# Designing a minibinder against a DUF721 domain-containing protein

The target is a DUF721 domain-containing protein from Aquabacterium sp.

Target sequence: MSRPKPSVPDALPVRDALGRSDVLQHLQRRLREAAELLSVARDVLPGELGAQVSSGTLDETGWTLLARSSAAAAKLRQCLPRIEEALARRGRQVNAIKVRVQSAYRP

Starting binder sequence: SREERELRRAARYIRRIARRVYRFAARGDERRLDRLLRRVERRFDAEELSFALPMILRMVDGWQRGEEVDAVELLRREGASPEILARFAAAAQ

The two are predicted to dock like this:
């Protein structure tokens, strides 16, 4: 027979509740992985090009890389084999790398 | 200045989300926490979330430790692009 339960406190340890959220854990893992992938990609990109690339969506279908211009996107697509090879050397597998042009609002 | 106003609005919006995350987590309301997180995930792209989610979690962590959190200064120190700040500032309205 279980003991009388204390009422569930309104202030459960926040860390425990966050740790139980599958949605948060999945989101954090996806974003953390995307940041790591971008770092690897930038290591094998020409420096000027790396500054024009950012990470888009990373999910089960693949990884989207965002380029600031059509010219940067074309150069990025030419670099995809090197990026994929660098990722493979690090044990970082993605199903696909997609390149999209993003409208730039940055100065 | 416009940039400072947008920073403050973005900080206010992100803080508002963080307070909801904190409240649902503190109450053990995992269903509402997950629903909130899914809605945020749908509304913002990965680049925006890569900025915002760490800010949210830092604010929640600070409140969990009983600290006061200055959201404006936190965002200023991180240094998001003007475009990202404008996106969150617009969401605040």
């Amino acid at each position: 027979m279980s003991r009388p339960k204390p009422s569930v406190p309104d202030a459960l340890p926040v860390r425990d509740a966050l740790g139980r959220s599958d949605v948060l854990q999945h989101l954090q893992r996806r974003l953390r992985e995307a940041a790591e992938l971008l770092s690897v990609a930038r290591d094998v990109l020409p420096g000027e090009l790396g500054a024009q690339v950012s990470s888009g969506t990373l999910d089960e279908t693949g990884w989207t890389l965002l380029a600031r211009s059509s010219a940067a996107a074309a150069k990025l697509r030419q670099c995809l084999p090197r990026i994929e090879e660098a990722l493979a050397r690090r044990g970082r597998q993605v199903n696909a790398i997609k390149v999209r042009v993003q409208s730039a609002y940055r100065p | 200045s416009r940039e400072e106003r947008e920073l403050r609005r973005a900080a206010r919006y992100i803080r508002r989300i963080a307070r909801r995350v904190y409240r649902f987590a503190a109450r053990g309301d995992e269903r509402r926490l997950d629903r909130l997180l899914r809605r945020v995930e749908r509304r913002f792209d990965a680049e925006e979330l890569s900025f915002a989610l760490p800010m949210i979690l830092r604010m929640v962590d600070g409140w969990q430790r009983g600290e006061e959190v200055d959201a404006v200064e936190l965002l200023r120190r991180e240094g998001a692009s003007p475009e990202i700040l404008a996106r969150f500032a617009a969401a605040a309205q």

All structures and outcomes below come from computational prediction, and none reflects a measurement of binding.

## Binder helices 1 to 3 and target residues 12 to 23

Round 1 makes Y22->F and D34->E in the binder, and the variant underperforms the starting design in silico. On helix 1, binder F22 rests against target V14 just as tyrosine does. On helix 2, the longer E34 keeps the hydrogen bond to target S21 and the contact with target V23, while adding packing against S21. These contacts do not explain the decline. The starting design remains the template, the best design so far and the basis for the next changes.

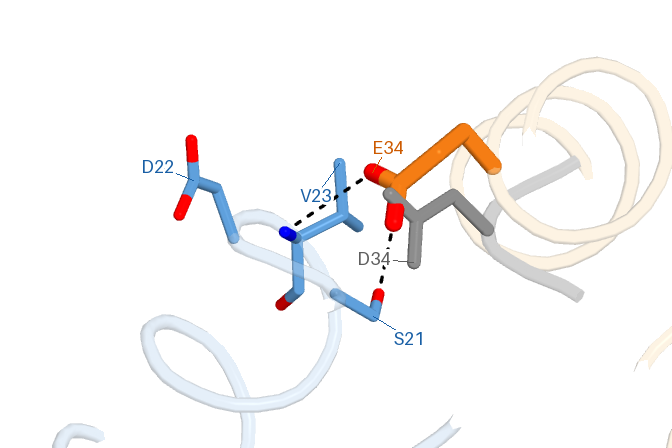
Binder D34->E is shown near target S21, D22 and V23, with the old side chain gray, the new one orange and the target residues blue. These views use one predicted model apiece and draw its polar contacts as dashes; the text counts only contacts that most of the models share.

Round 2 combines R43->A, Q64->E and A90->E, which together outperform the template in silico. Binder Q64, on helix 3, touches target V14 and hydrogen bonds to the backbone of target R15. E64 bonds to the backbone of both and also reaches target L12. A carboxylate suits exposed backbone NH groups at the start of a helix, which may explain the gain. Binder positions 43 and 90 make no lasting target contact before or after, but could contribute indirectly. All three changes enter the template.

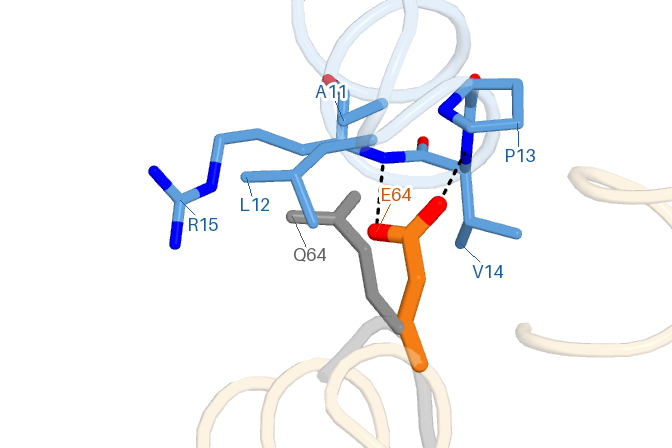
Binder Q64->E appears beside the target stretch from A11 to R15.

With R38->K and E64->D, round 3 underperforms in silico and is set aside. Binder position 38, on helix 2, touches target V23 with either side chain. Binder D64 still meets target V14 but loses target L12 and both backbone hydrogen bonds. Aspartate has the same charge as glutamate and is one carbon shorter, so reach probably matters here.

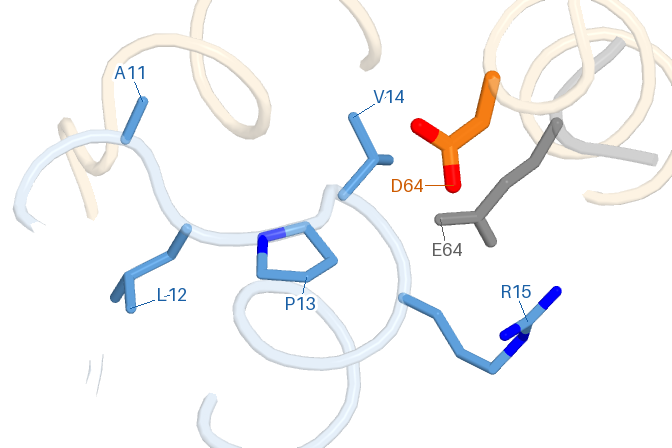
Binder E64->D is drawn with target L12, V14, R15 and their neighbors.

## The hydrophobic surface around target L18 and L31

Round 4 tries L53->V and E90->Q and comes out about level in silico, so the template stays. Binder L53, on helix 3, lies against target L24, L27 and L31, whereas the smaller valine reaches only L31. Binder position 90, on helix 5, has no stable contact in either form. Some loss of packing at position 53 thus appears tolerable.

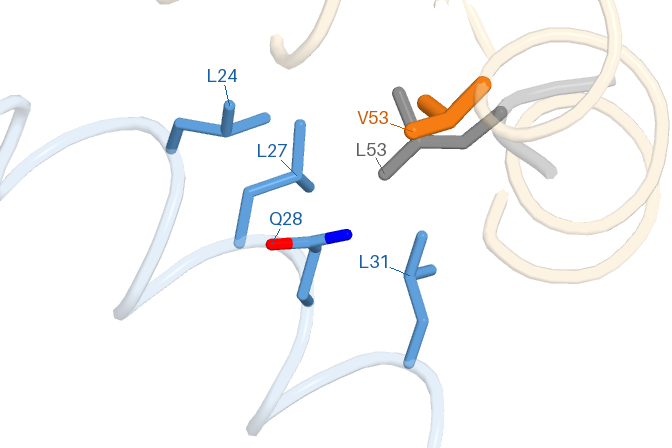
Binder L53->V is shown with target L24, L27, Q28 and L31.

In round 5, A25->L and L49->E underperform the template by a wide margin in silico and are dropped. In the template, binder A25 sits against target V14 and L18, and binder L49 against target L31. The variant cannot be placed reliably on the target, so its contacts are unknown. Burying a charge beside a leucine is a plausible cost, although the added bulk at position 25 could also contribute.

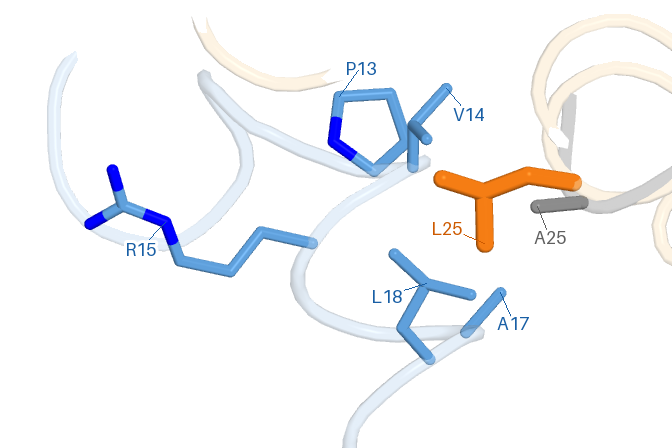
Binder A25->L, overlaid on the template's pose, is shown near target V14, A17 and L18.

Round 6 pairs E48->V with L53->A, and the result underperforms heavily in silico, leaving the template as it is. Binder E48, on helix 3, forms a salt bridge with target R106 that valine cannot make. Alanine at binder position 53 offers the target leucines even less surface than valine does. Either loss could matter, but no dependable model of the complex emerges to distinguish them.

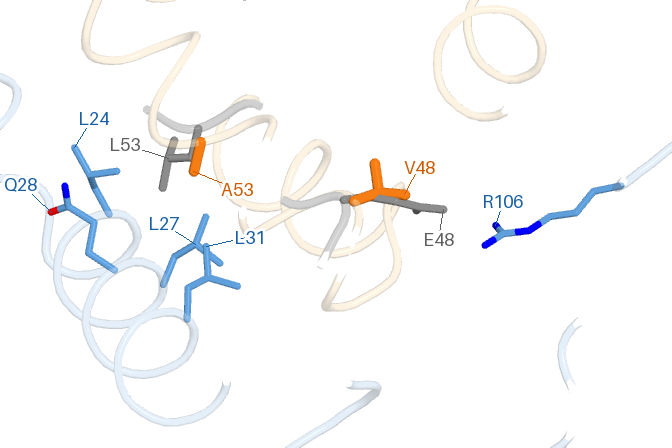
Binder L53->A and E48->V are laid onto the template's pose, with target L24, L27, L31 and R106.

L33->H and E64->I make up round 7, which greatly underperforms in silico and is discarded. Binder H33, on helix 2, keeps leucine's contact with target L18, but brings a polar ring to a nonpolar partner. Binder I64 touches target A11, V14 and R15 without glutamate's hydrogen bonds to the backbone. Together with round 3, this suggests that those bonds matter, though histidine may share the blame.

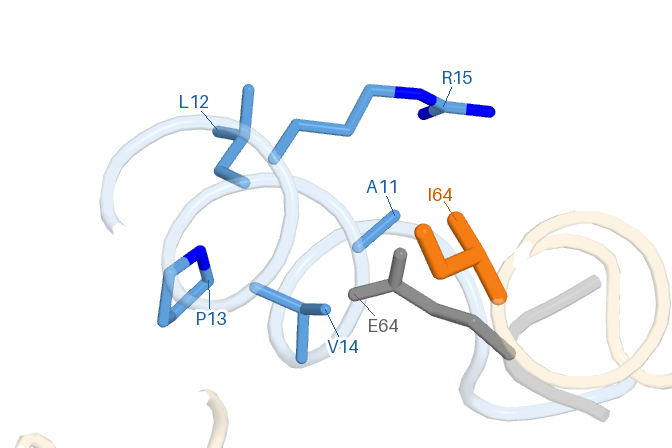
Binder E64->I is shown alongside target A11 through R15.

Round 8 introduces I17->Q, A25->I and E30->D; in silico, the variant severely underperforms and is not kept. Its position on the target is uncertain. In the template, binder A25 meets target V14 and L18, and binder E30 forms a salt bridge with target R20, which a shorter acid might miss. Binder I17 has no regular target contact, so a polar replacement could instead disturb the packing of helix 1. The three effects cannot be separated here.

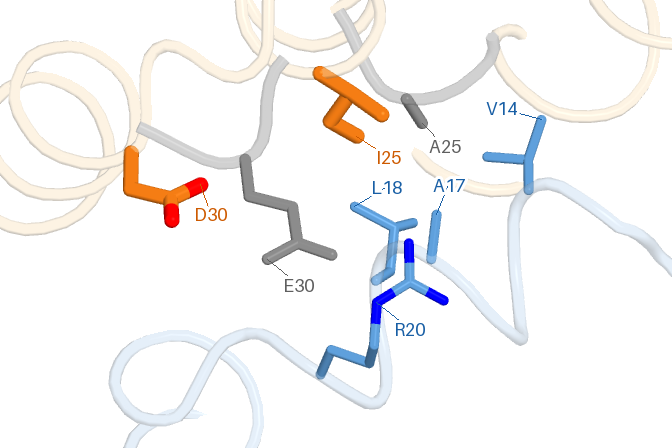
Binder A25->I and E30->D appear with target V14, A17, L18 and R20.

## The target's arginines and the leucines of binder helix 2

Round 9 applies E47->K and D61->E to helix 3, and the pair strongly underperforms in silico. Binder K47 loses glutamate's salt bridge to target R42, though it stays against target S54 and gains a main-chain hydrogen bond to target S55. Binder D61 pairs with target R15, which E61 only grazes. Elsewhere, binder E41 stops packing against target R30, while new contacts include a hydrogen bond from binder D45 to target Q102. The lost salt bridges seem to outweigh the gains, and the template stands.

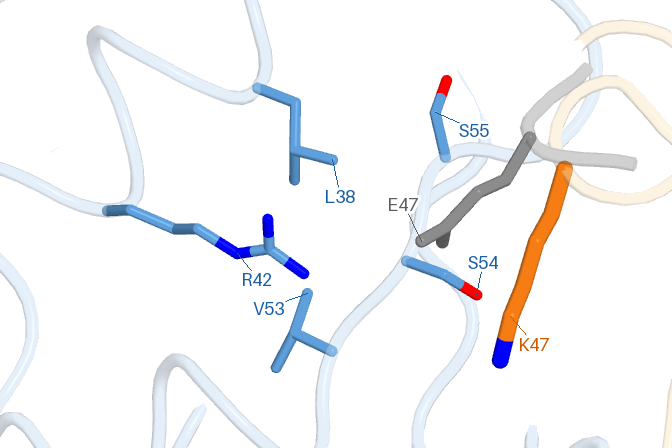
Binder E47->K is drawn near target L38, R42, S54 and S55.

The changes of round 10, A26->H, L37->A and E83->Q, underperform badly in silico and are abandoned. In the template, binder A26 brushes target V14, binder L37 covers target V23 and L24, and binder E83, on helix 5, forms a salt bridge with target R68. The variant yields no trustworthy arrangement. Crowding by histidine, reduced hydrophobic packing and the missing charge are all possible causes.

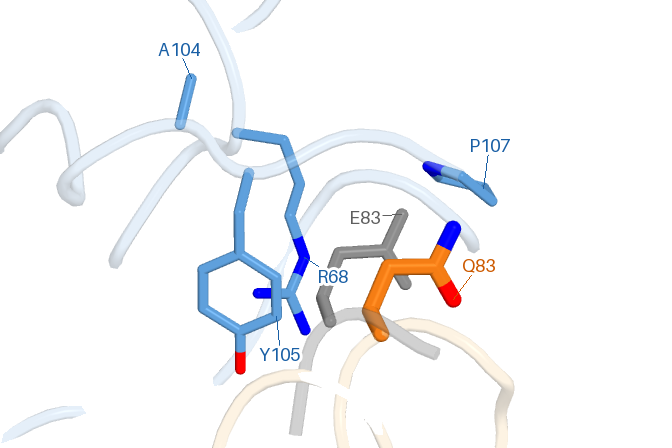
Binder E83->Q is shown with target R68, A104, Y105 and P107.

Round 11 tests L33->W with E48->R and substantially underperforms in silico, so neither is retained. The binder adopts a different pose, in which position 33 leaves target L18 and the tryptophan meets target L24 and Q28, hydrogen bonding to the latter. Binder R48 loses the salt bridge to target R106 and finds no steady partner. The large ring may not fit the original arrangement, and the reversed charge may repel R106.

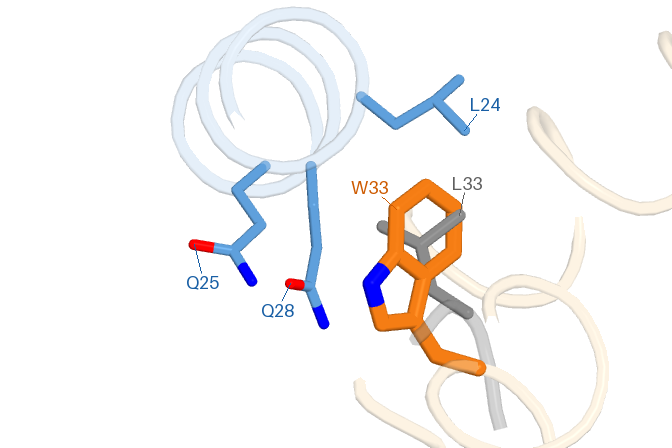
Binder L33->W appears with target L24, Q25 and Q28, with the template laid onto the variant's pose.

## From target V14 to the strand at S54

In round 12, A25->I and D45->T outperform the template in silico, and both are carried forward. Binder I25 keeps alanine's contacts with target V14 and L18 and adds target A17. In the binder loop, D45 touches target L66 and pairs with target R106, whereas T45 rests on target S54.

The pose also shifts. Binder E30 trades its salt bridge with target R20 for a hydrogen bond to target S21, binder D34 loses its own bond to that serine, and binder L33 moves from target L18 to V23. Fuller hydrophobic packing may help, but neither change is tested alone. Since A25->I also occurs in round 8, its value may depend on the accompanying changes.

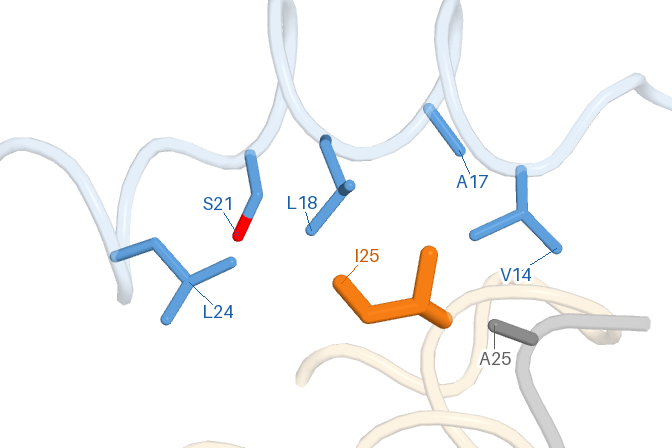
Binder A25->I is shown among target V14, A17, L18, S21 and L24.

Round 13 brings R38->K, L53->R and E90->V, which sharply underperform in silico and are left out. In the template, binder R38 lies near the like-charged target R30, binder L53 contacts target L27, and binder E90 now touches target Y105. No reliable placement is found for the variant. A likely difficulty is the charged arginine at position 53, which would face target leucines, although the other changes are not cleared.

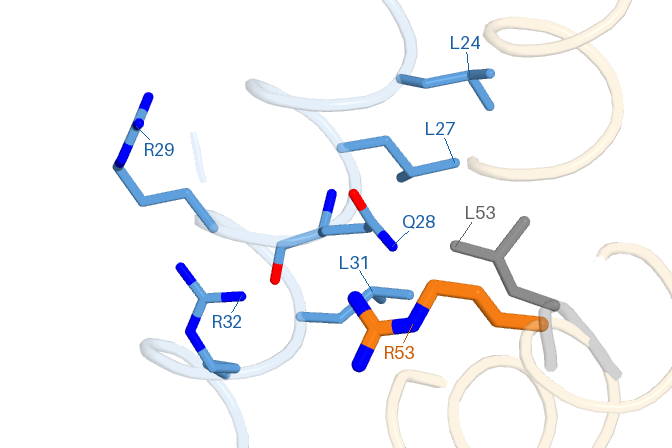
Binder L53->R, placed on the template's pose, is drawn with target L24, L27, Q28 and L31.

For round 14, the changes are R23->A, E30->I and E64->I, and the variant underperforms by far in silico, so the template holds. Binder R23 has no persistent target contact. Binder E30, however, hydrogen bonds to target S21 and the backbone of target V23, and binder E64 to the backbone of target V14. Isoleucine side chains can make none of these bonds, which may be why the variant settles into no clear pose.

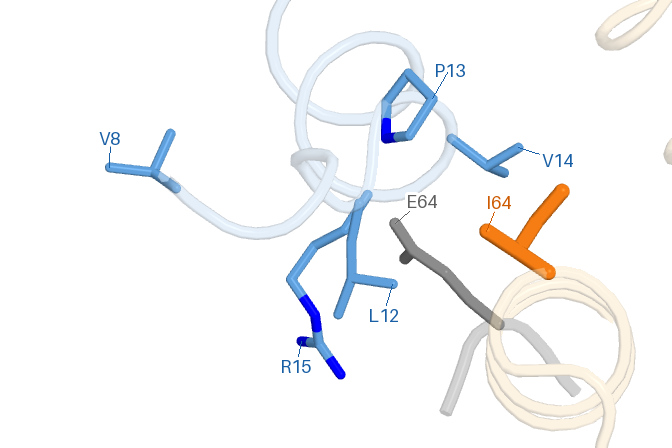
Binder E64->I appears near target V8, L12, P13, V14 and R15.

## Side chains facing target V14 and L31

Round 15 makes A26->S and L49->T, and this variant outperforms in silico, becoming the template. Binder A26 contacts target P9, while S26 only skims target V14. Binder T49 preserves leucine's contact with target L31, plausibly through its methyl group, and lacks the charge tried in round 5. Meanwhile, binder I25 loses target A17, and binder E47 loses target L38 and S54. The contacts offer no clear reason for the improvement.

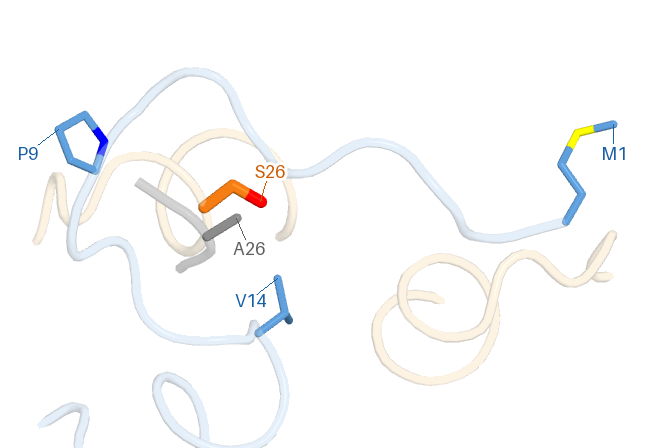
Binder A26->S is shown with target M1, P9 and V14.

With S50->E and W63->M on helix 3, round 16 roughly matches the template in silico and is not adopted. Binder S50 lightly touches target L31, and E50 extends that glancing contact to target A35. Binder position 63 has no consistent target partner with either residue. Binder L37 gains packing with target L24, and binder T45 with target L66, without evident benefit.

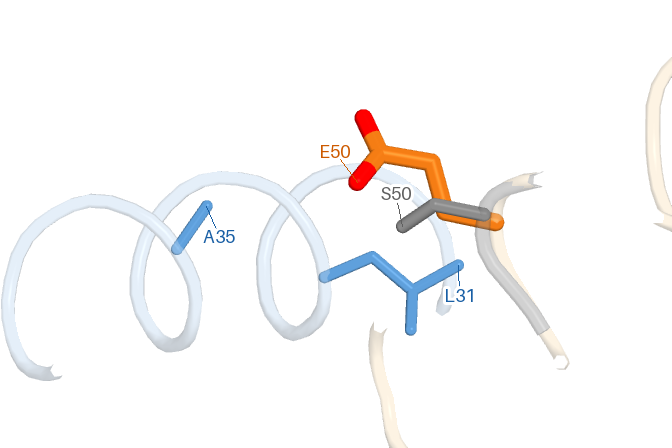
Binder S50->E is drawn beside target L31 and A35.

## The interface as a whole

The best design is the template from round 15, which far outperforms the start in silico and has a confidently predicted interface. It carries A25->I, A26->S, R43->A, D45->T, L49->T, Q64->E and A90->E.

Final binder sequence: SREERELRRAARYIRRIARRVYRFISRGDERRLDRLLRRVERAFTAEETSFALPMILRMVDGWERGEEVDAVELLRREGASPEILARFAEAAQ

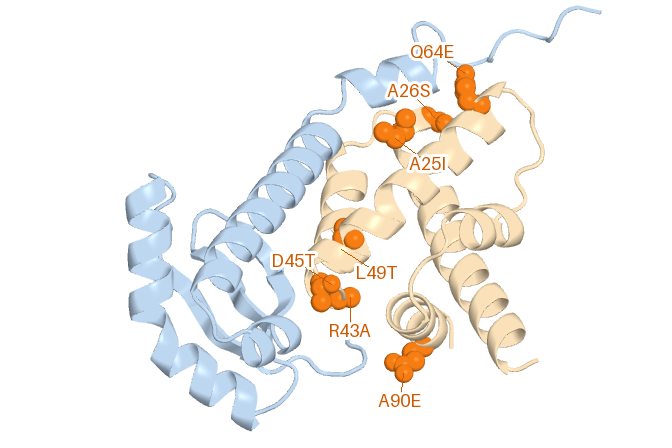
The whole final complex shows the target in pale blue and the binder in pale orange, with side chains that differ from the start as orange spheres.

Because every round combines changes, preferences at single positions are inferences. The predictions favor a largely hydrophobic binder face along the target's helices. Binder Y22, I25 and V60 cover target V14 and L18, while binder L33, L37, L53 and L57 cover target V23, L24 and L27. Binder position 49, against target L31, accepts leucine or threonine, and position 53 tolerates valine.

Around this face, the predictions favor acidic side chains of suitable length. Glutamate suits binder position 64, beside the backbone of target V14, and position 30, beside target S21 and V23. Binder E41, D61 and E83 form salt bridges with target R30, R15 and R68, respectively. At the target strand, binder T45 meets S54, and binder A46 makes a main-chain hydrogen bond to S55.

The predictions disfavor variants that put a charge at binder position 49 or 53, trim L37 or L53 to alanine, or replace L33 with histidine or tryptophan. They also argue against shortening binder E30 or E64, making either hydrophobic, or reversing the charge of binder E47 or E48 near the target's arginines.